# Interface chemistry of an antibody Fv against a DUF5659 domain-containing protein

The target was a DUF5659 domain-containing protein from a marine sediment metagenome.

Target sequence: MNMNNKDTFSTSDLPLATFLYASGILLEEIQDIPNEYRKKVFVFSIPPDELLADFQSGNAHINVLALNNAQNTLKGLVNQR

Starting Fv, with heavy (HC) and light (LC) chains each numbered sequentially: VH: EVKLVESGEGLVKPGGSLKLSCAASGFTFDYPMMSWVRQTPEKRLDWVAYILINVGKSYYADTVKGRFTISRDNARNTLYLQMSSLKSEDTAMYYCTRLLQKRKGYFMDVWGTGTTVTVSS VL: DIVMTQSQKFMSTSVGDRVSVTCKASQNVYSYLAWYQQKSGQSPKVVIYSASNRYSGVPDRFTGSGSGTDFTLTISNVQSEDLAEYFCHQSYGSRLTFGGGTKLEIK

This is the structural model for those sequences.
Amino acid sequence: MNMNNKDTFSTSDLPLATFLYASGILLEEIQDIPNEYRKKVFVFSIPPDELLADFQSGNAHINVLALNNAQNTLKGLVNQR
Amino acid sequence: EVKLVESGEGLVKPGGSLKLSCAASGFTFDYPMMSWVRQTPEKRLDWVAYILINVGKSYYADTVKGRFTISRDNARNTLYLQMSSLKSEDTAMYYCTRLLQKRKGYFMDVWGTGTTVTVSS
Amino acid sequence: DIVMTQSQKFMSTSVGDRVSVTCKASQNVYSYLAWYQQKSGQSPKVVIYSASNRYSGVPDRFTGSGSGTDFTLTISNVQSEDLAEYFCHQSYGSRLTFGGGTKLEIK
């Protein structure tokens, strides 16, 4: 039986997904949510727990250009066929 | 080819300071993670610190927290380890590593050749 | 910190043998486990990641197994170039730790 119940970190929150992507956390796939128009789930490798805590507490620091480039990249990936 | 070369070896007294450098080539510092690992004279491997290159967030082993600072200069493809308040137990070969993330965990897929730090009175 | 224990510090084997190096974690690390090989005078290099995946260029005779707290690196058909020290390494938490190492000697 599978003892690996912590395989990935998923989020539909675009700001968080953009932050993780810009931070260099591996984006493994993007999934469609059945019956939800244009809503996506971003599936990442598990990030360091302190990185998630920084985002959630408002203590995350990142270069604005890096974040903007990550957002453009993610939007491009979502829109590709 | 990916290559990591450390420098800054030294002999220092307890309480002293030393700064190590690691020059990276064969990849750009858009790579997500880098680390320092040391090997003691007893051959034990101790992870020291890692940094998320893009955001500069860093993580430290308890034994060095507050005394060591990992940093990077992305324009120069260089990783640093500033060591202060050095103790005899900090004596080791220090390796710069690339820390690669896969679905289930991190691992050091590239290691430098190492640089020696000796702390003795 | 998560303590990684390699209970055998030394193991002797012969060319052609099958040998297993064990590693035990003090708490569940799932499959967040890597194995490193270090030959005398060289830097370590990764052979297994994610408990069971061979790194690029690693011979098929190296096999990683286990999950949770108990892990094994098995080398089948041992070759003379496999003379090395082997370390396990967990990366489940943000604070990484290594096992104490197992030195494989060829007799």

All structures and binding outcomes were computational predictions, and none was measured by experiment.

## CDR-H3 and the light-chain loops

The first candidate, HC Gln101Leu/LC Ser94Tyr, probably bound less tightly, as modelled. HC Gln101 had rested against target Ile25 and Ser45 and hydrogen-bonded to the Leu26 backbone, which a leucine side chain cannot do. LC Ser94 had only grazed target Asp49 and Glu50. No reliable pose emerged, and the starting design remained the parent sequence.

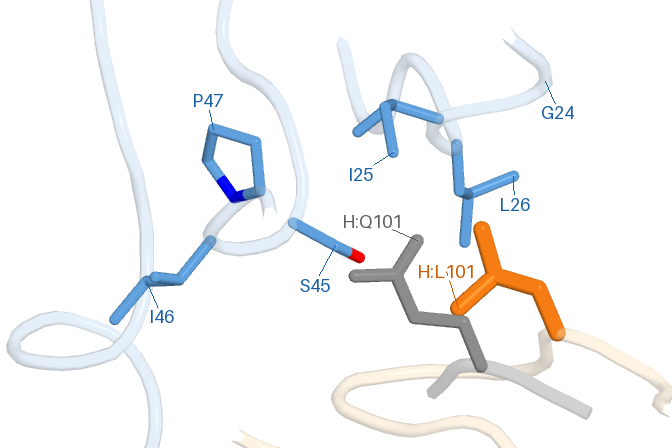
HC Gln101Leu near target Ile25, Leu26 and Ser45, with the old side chain gray, the new one orange and target residues blue. These views use one predicted model apiece and draw its polar contacts as dashes; the text counts only contacts that most of the models share.

The next candidate carried HC Lys104Arg/LC Ser31Asn, and the predicted outcome was an improvement. HC Lys104 had formed a salt bridge with target Asp7, whereas arginine bridged both Asp7 and Glu28, and HC Arg103 gave up Glu28. Elsewhere, LC Tyr92 gained a hydrogen bond to the target Lys6 backbone, while HC Tyr106 left target Pro48. LC position 31 made no steady contact in either form, so arginine's broad guanidinium group seemed the likelier cause, although it was not isolated. Both swaps entered the parent sequence.

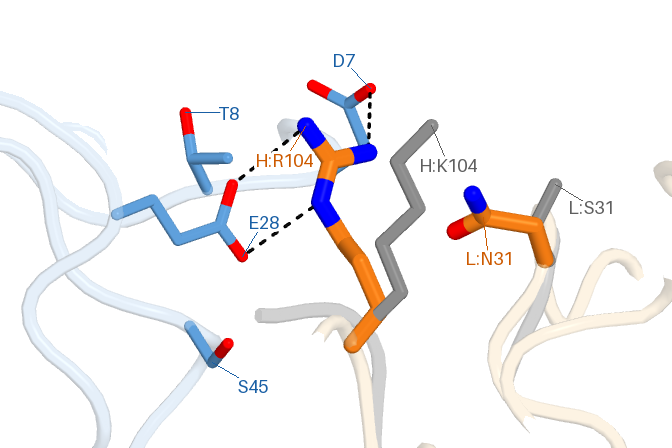
HC Lys104Arg/LC Ser31Asn with target Asp7 and Glu28, the old binder laid onto the new pose.

## CDR-H2 and CDR-L3

HC Asn54Ile/Val55Leu gave a far worse predicted binder, with no dependable pose. HC Asn54 had hydrogen-bonded to the target Ala22 backbone and, through its own backbone, to that of Asn63. HC Val55 had nestled against target Phe19, Ser23 and Ile62. Losing the amide and enlarging its neighbour may have spoiled a close fit.

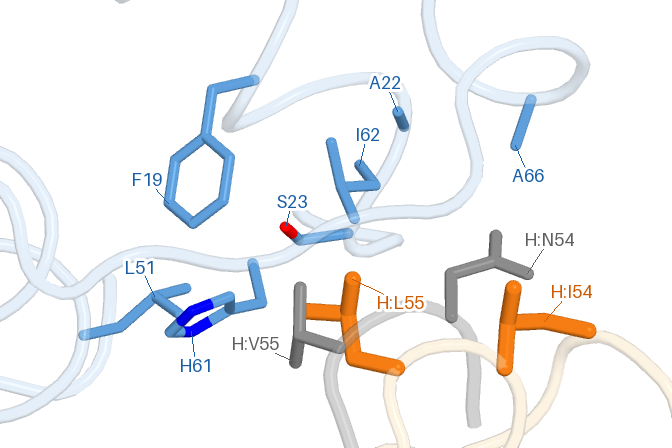
HC Asn54Ile/Val55Leu beside target Phe19, Ala22 and Ile62.

Given LC Tyr92Asn/Ser94Thr, the model expected diminished binding and could not place the Fv with confidence. LC Tyr92 had reached the target Lys6 backbone while lying against Ile46, a span probably too long for asparagine. Threonine added a branch where LC Ser94 had met target Pro48.

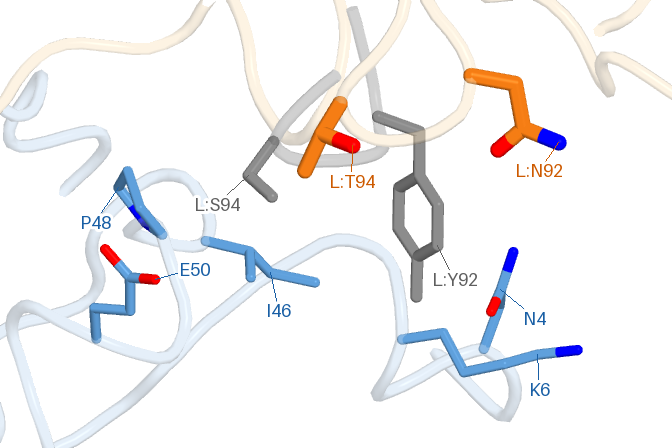
LC Tyr92Asn/Ser94Thr near target Lys6, Ile46 and Pro48.

According to the structural model, HC Lys57Arg/LC Ser94His decreased binding. HC Lys57 had lain along target Glu50 and formed a salt bridge with Asp54. Arginine preserved the charge, so its shape, or the histidine ring beside target Pro48, may have been responsible; the pose was too uncertain to tell.

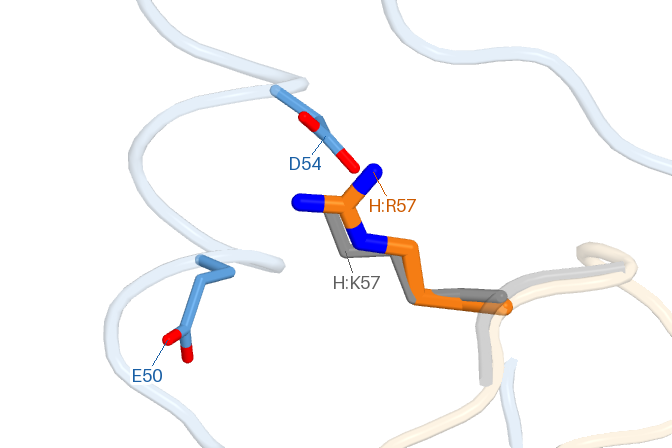
HC Lys57Arg with target Glu50 and Asp54.

HC Lys57Ala/Lys102Gly probably left the Fv binding far less tightly, by the model's estimate. Alanine removed the charge that had paired with target Asp54. HC Lys102 had merely brushed target Leu26, but glycine there could have loosened CDR-H3. No trustworthy pose was available to check either explanation.

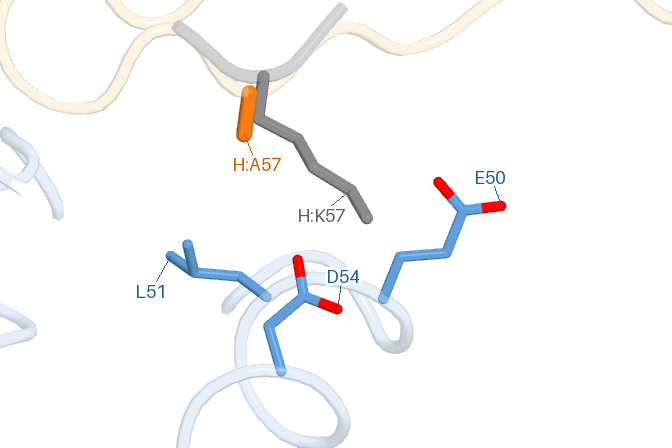
HC Lys57Ala near target Glu50, Leu51 and Asp54.

Another candidate introduced HC Asn54Tyr/LC Ser94Phe, and the computed result was a steep decline. Aromatic rings replaced compact polar side chains that had sat against target Ala66 and Pro48, respectively. Crowding was plausible at either site, although the new contacts could not be established.

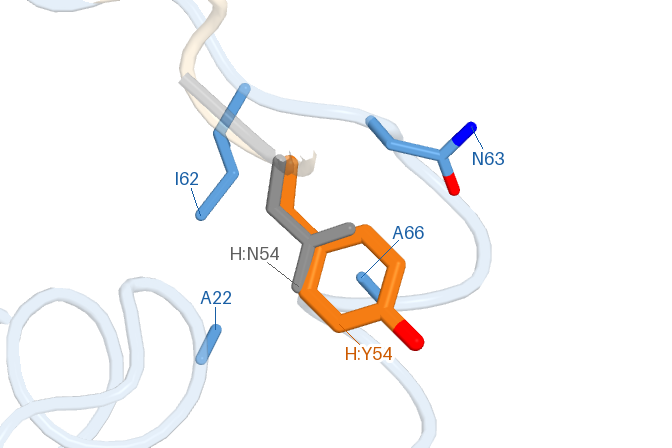
HC Asn54Tyr among target Ala22, Asn63 and Ala66.

## CDR-H3 and its neighbouring loops

HC Gly105Ala/LC Ser94Arg made a much worse binder in the prediction, without a settled pose. HC Gly105 had lightly touched target Ser45, and an added methyl group might have restricted the loop. Arginine brought a complementary charge near target Asp49 and Glu50, but also considerable bulk beside Pro48.

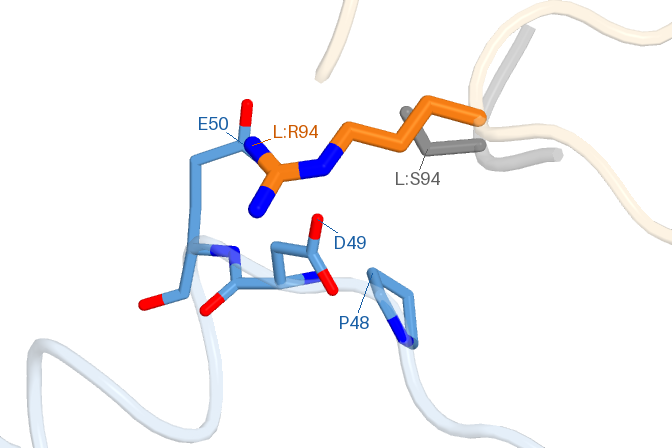
LC Ser94Arg near target Pro48, Asp49 and Glu50, the variant laid onto the earlier pose.

With HC Ser58Thr/Gln101Gly, the model expected greatly improved binding. HC Gln101 had contacted target Leu26 and hydrogen-bonded to its backbone, whereas glycine scarcely reached it. HC Tyr106 took over both roles, and the HC Gly105 backbone gained a hydrogen bond to target Ser45. Removing a side chain may thus have let the loop settle more closely. HC position 58 had no steady contact before or after, though an indirect contribution remained possible. This candidate became the parent sequence.

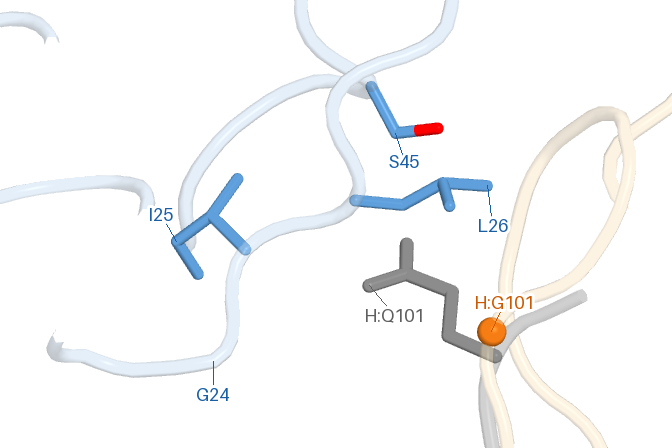
HC Gln101Gly beside target Ile25, Leu26 and Ser45.

In the structural model, HC Phe29Glu/Val55Ile sharply decreased binding. Isoleucine kept none of valine's packing against target Phe19, Ser23 and Ile62, and glutamate lost phenylalanine's marginal contact with target Leu65 and Asn69. Hydrogen bonds from HC Gly105 and LC Tyr30 to the target also disappeared, suggesting a shift across the interface.

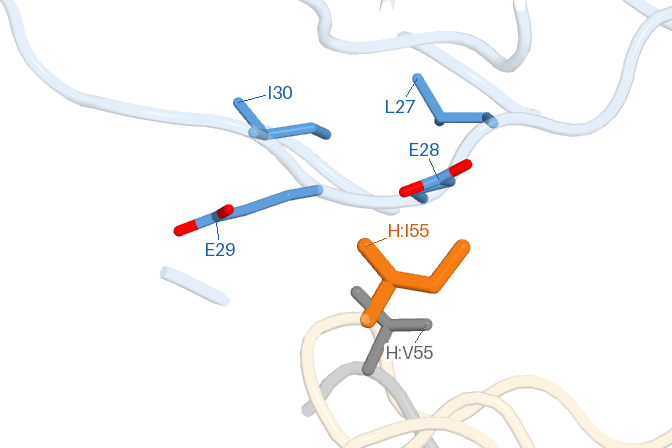
HC Val55Ile with target Leu27, Glu28, Glu29 and Ile30, the old binder laid onto the new pose.

HC Arg104Phe/LC Tyr32Ile was predicted to leave binding much weaker, and no credible pose was found. Phenylalanine could not replace the salt bridges to target Asp7 and Glu28. LC Tyr32 had hydrogen-bonded to the target backbone at Asp7 and Ile46 while covering Ser45 and Ile46, and isoleucine lacked both its hydroxyl and its reach.

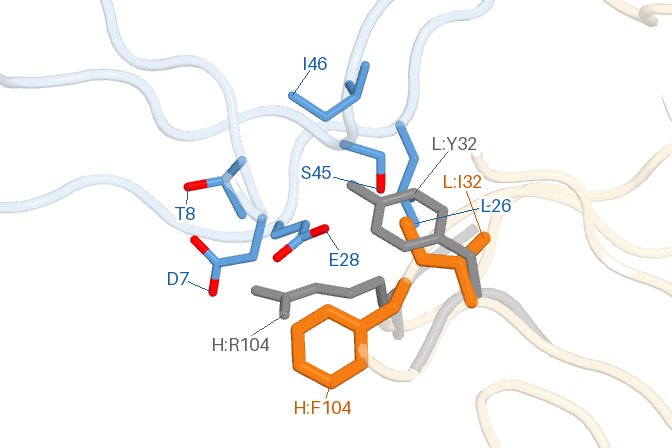
HC Arg104Phe/LC Tyr32Ile near target Asp7, Glu28 and Ile46, the variant laid onto the earlier pose.

The swaps HC Arg104Lys/LC Tyr92Leu followed, and modelled binding declined greatly. Lysine still touched target Asp7 and Glu28 but formed a salt bridge only with Asp7. Leucine still packed against target Ile46 but lost tyrosine's hydrogen bonds to the Asn4 and Lys6 backbones. HC Gly105 and LC Ser94 also lost hydrogen bonds. Preserving the packing was apparently insufficient without the polar contacts.

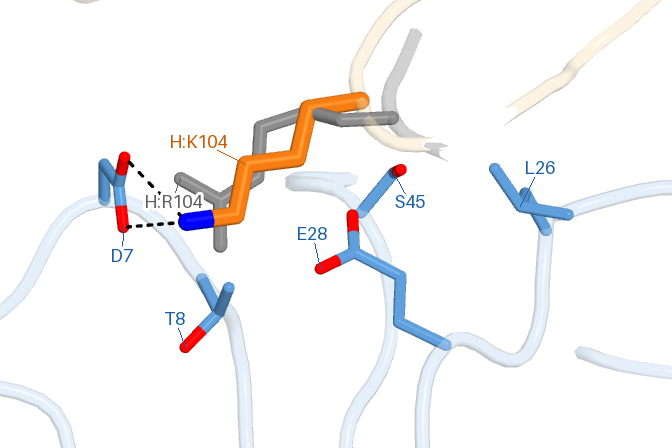
HC Arg104Lys with target Asp7 and Glu28.

## Heavy- and light-chain contacts across the binding face

HC Leu52Tyr/LC Ser94Asp yielded a far poorer predicted binder whose placement was uncertain. HC Leu52 had made a hydrophobic contact with target Leu51, where tyrosine may have been too large. LC Ser94 by then hydrogen-bonded to both the backbone and side chain of target Asp49, which would tend to repel another aspartate.

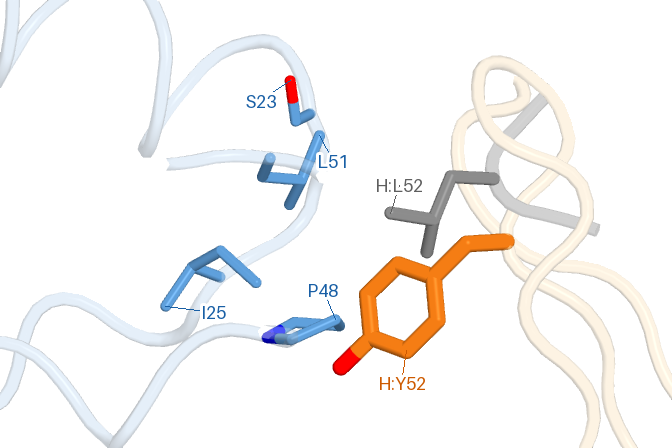
HC Leu52Tyr near target Ile25, Pro48 and Leu51.

Given HC Gly101Leu/LC Ser94Pro, the model expected severely diminished binding and offered no firm pose. Leucine restored bulk beside target Leu26, possibly obstructing HC Tyr106. Proline had neither a hydroxyl nor a backbone amide hydrogen to offer target Asp49.

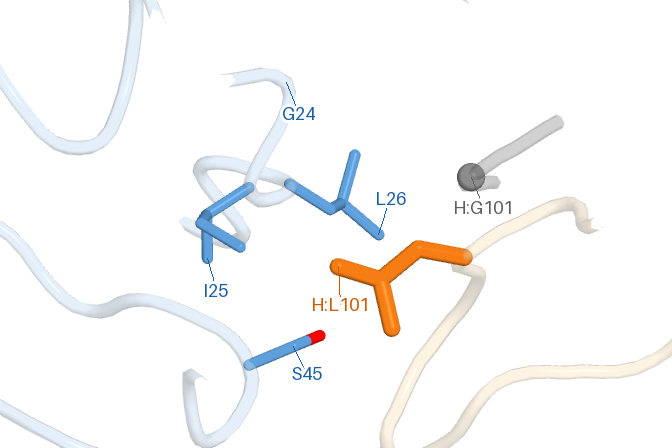
HC Gly101Leu beside target Leu26 and Ser45.

According to the model, HC Asn54Asp/Gly105Ala greatly decreased binding. Aspartate resembles asparagine in shape, but its side chain could not donate a hydrogen bond to the target Ala22 backbone. Alanine may have disturbed the backbone geometry through which HC Gly105 engaged target Ser45. Without a reliable pose, both explanations remained inferences.

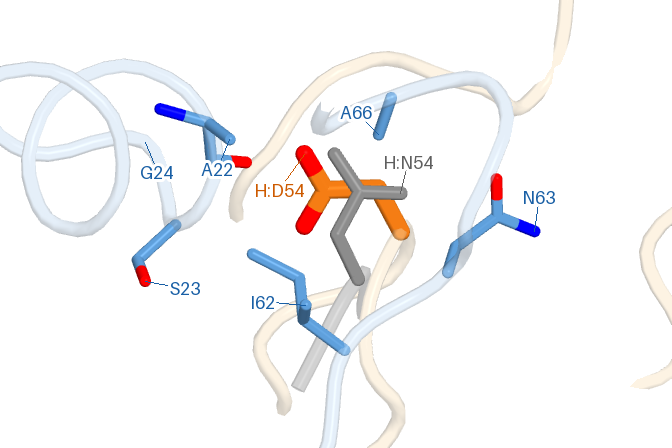
HC Asn54Asp near target Ala22 and Asn63, the variant laid onto the earlier pose.

HC Arg104Asp/Tyr106Gly probably left the Fv binding far less tightly, judging from a prediction that produced no clear pose. Aspartate put a negative charge where arginine had paired with target Asp7 and Glu28. Glycine removed the ring that had lain against target Leu26 and Ser45, along with its hydroxyl.

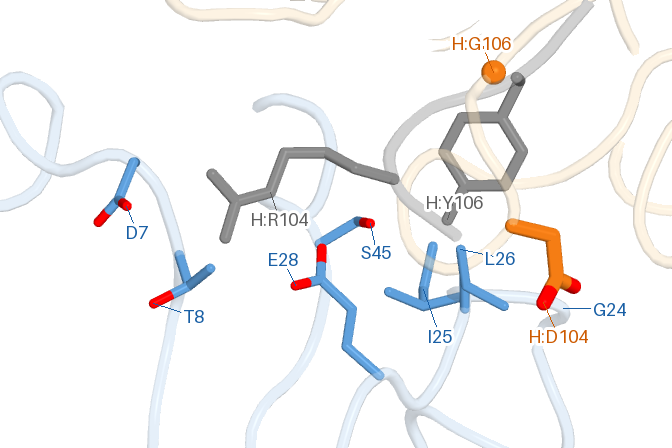
HC Arg104Asp/Tyr106Gly with target Asp7, Leu26, Glu28 and Ser45, the variant laid onto the earlier pose.

A further candidate carried HC Val55His/LC Tyr32Asn, and the expected outcome was a large decline. Histidine brought a polar ring to the largely hydrophobic patch at target Phe19 and Ile62. Asparagine was probably too short to connect the target Asp7 and Ile46 backbones as tyrosine had. The new arrangement remained unresolved.

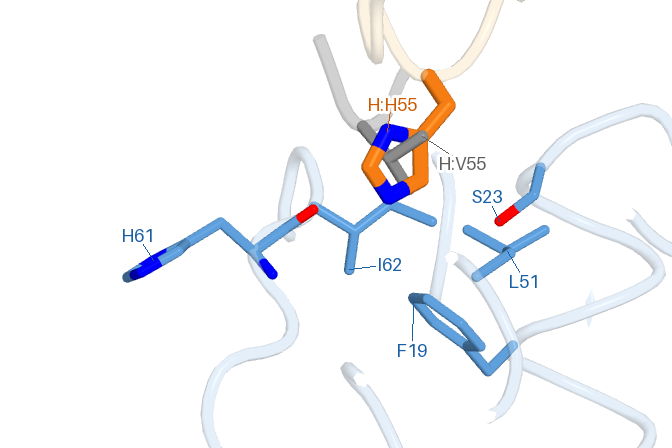
HC Val55His among target Phe19, Ser23 and Ile62.

HC Tyr59Lys/LC Tyr32Ile gave a much worse computed binder, again without a secure pose. HC Tyr59 had rested on target Pro48 and hydrogen-bonded to the Asp49 backbone. Lysine might have suited the nearby acidic residues, but any such benefit apparently failed to offset the loss of both tyrosines.

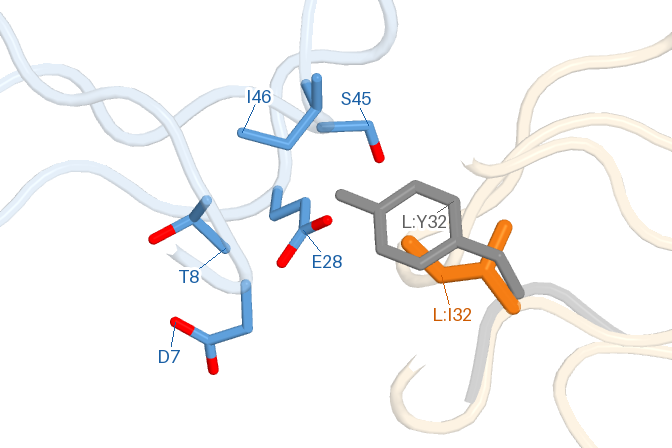
LC Tyr32Ile near target Asp7, Ser45 and Ile46, the variant laid onto the earlier pose.

## The interface as a whole

The best design combined HC Ser58Thr/Gln101Gly/Lys104Arg with LC Ser31Asn and was predicted to bind far better than the starting Fv.

Final sequence: VH: EVKLVESGEGLVKPGGSLKLSCAASGFTFDYPMMSWVRQTPEKRLDWVAYILINVGKTYYADTVKGRFTISRDNARNTLYLQMSSLKSEDTAMYYCTRLLGKRRGYFMDVWGTGTTVTVSS VL: DIVMTQSQKFMSTSVGDRVSVTCKASQNVYNYLAWYQQKSGQSPKVVIYSASNRYSGVPDRFTGSGSGTDFTLTISNVQSEDLAEYFCHQSYGSRLTFGGGTKLEIK

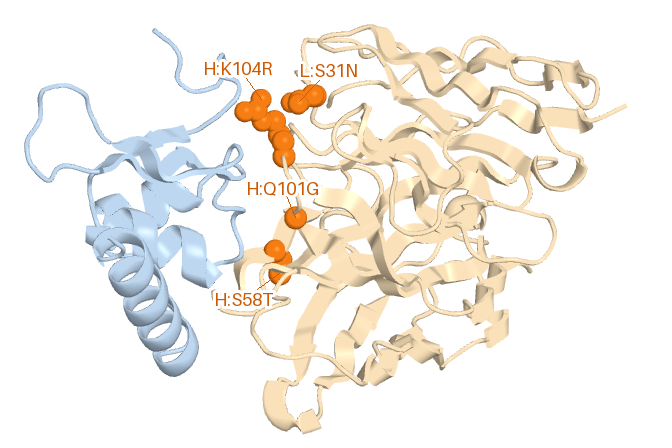
The final complex, with the target pale blue, the binder pale orange and side chains that differ from the start as orange spheres.

Because the swaps came in pairs, the preference at each position remained an inference. The predictions favored positive charge opposite the target's acidic patches: arginine at HC 104 for Asp7 and Glu28, and lysine at HC 57 for Glu50 and Asp54. They also favored glycine at HC 101 and 105, which appeared to let CDR-H3 approach target Leu26 and Ser45. In CDR-H2, the preferred arrangement placed HC Leu52 on target Leu51 and HC Val55 on target Phe19 and Ile62, with HC Asn54 as a compact hydrogen-bond donor.

Much of the remaining recognition involved the target's backbone. Tyrosines at HC 59 and 106 and LC 30, 32 and 92 each combined packing with hydrogen bonding to it, while a small serine at LC 94 fitted against target Pro48 and Asp49. The predictions argued against bulk at HC 52, 54, 55, 101 or 105, against replacing LC Ser94 or the tyrosines that were varied, and against removing or reversing the charges facing the acidic patches.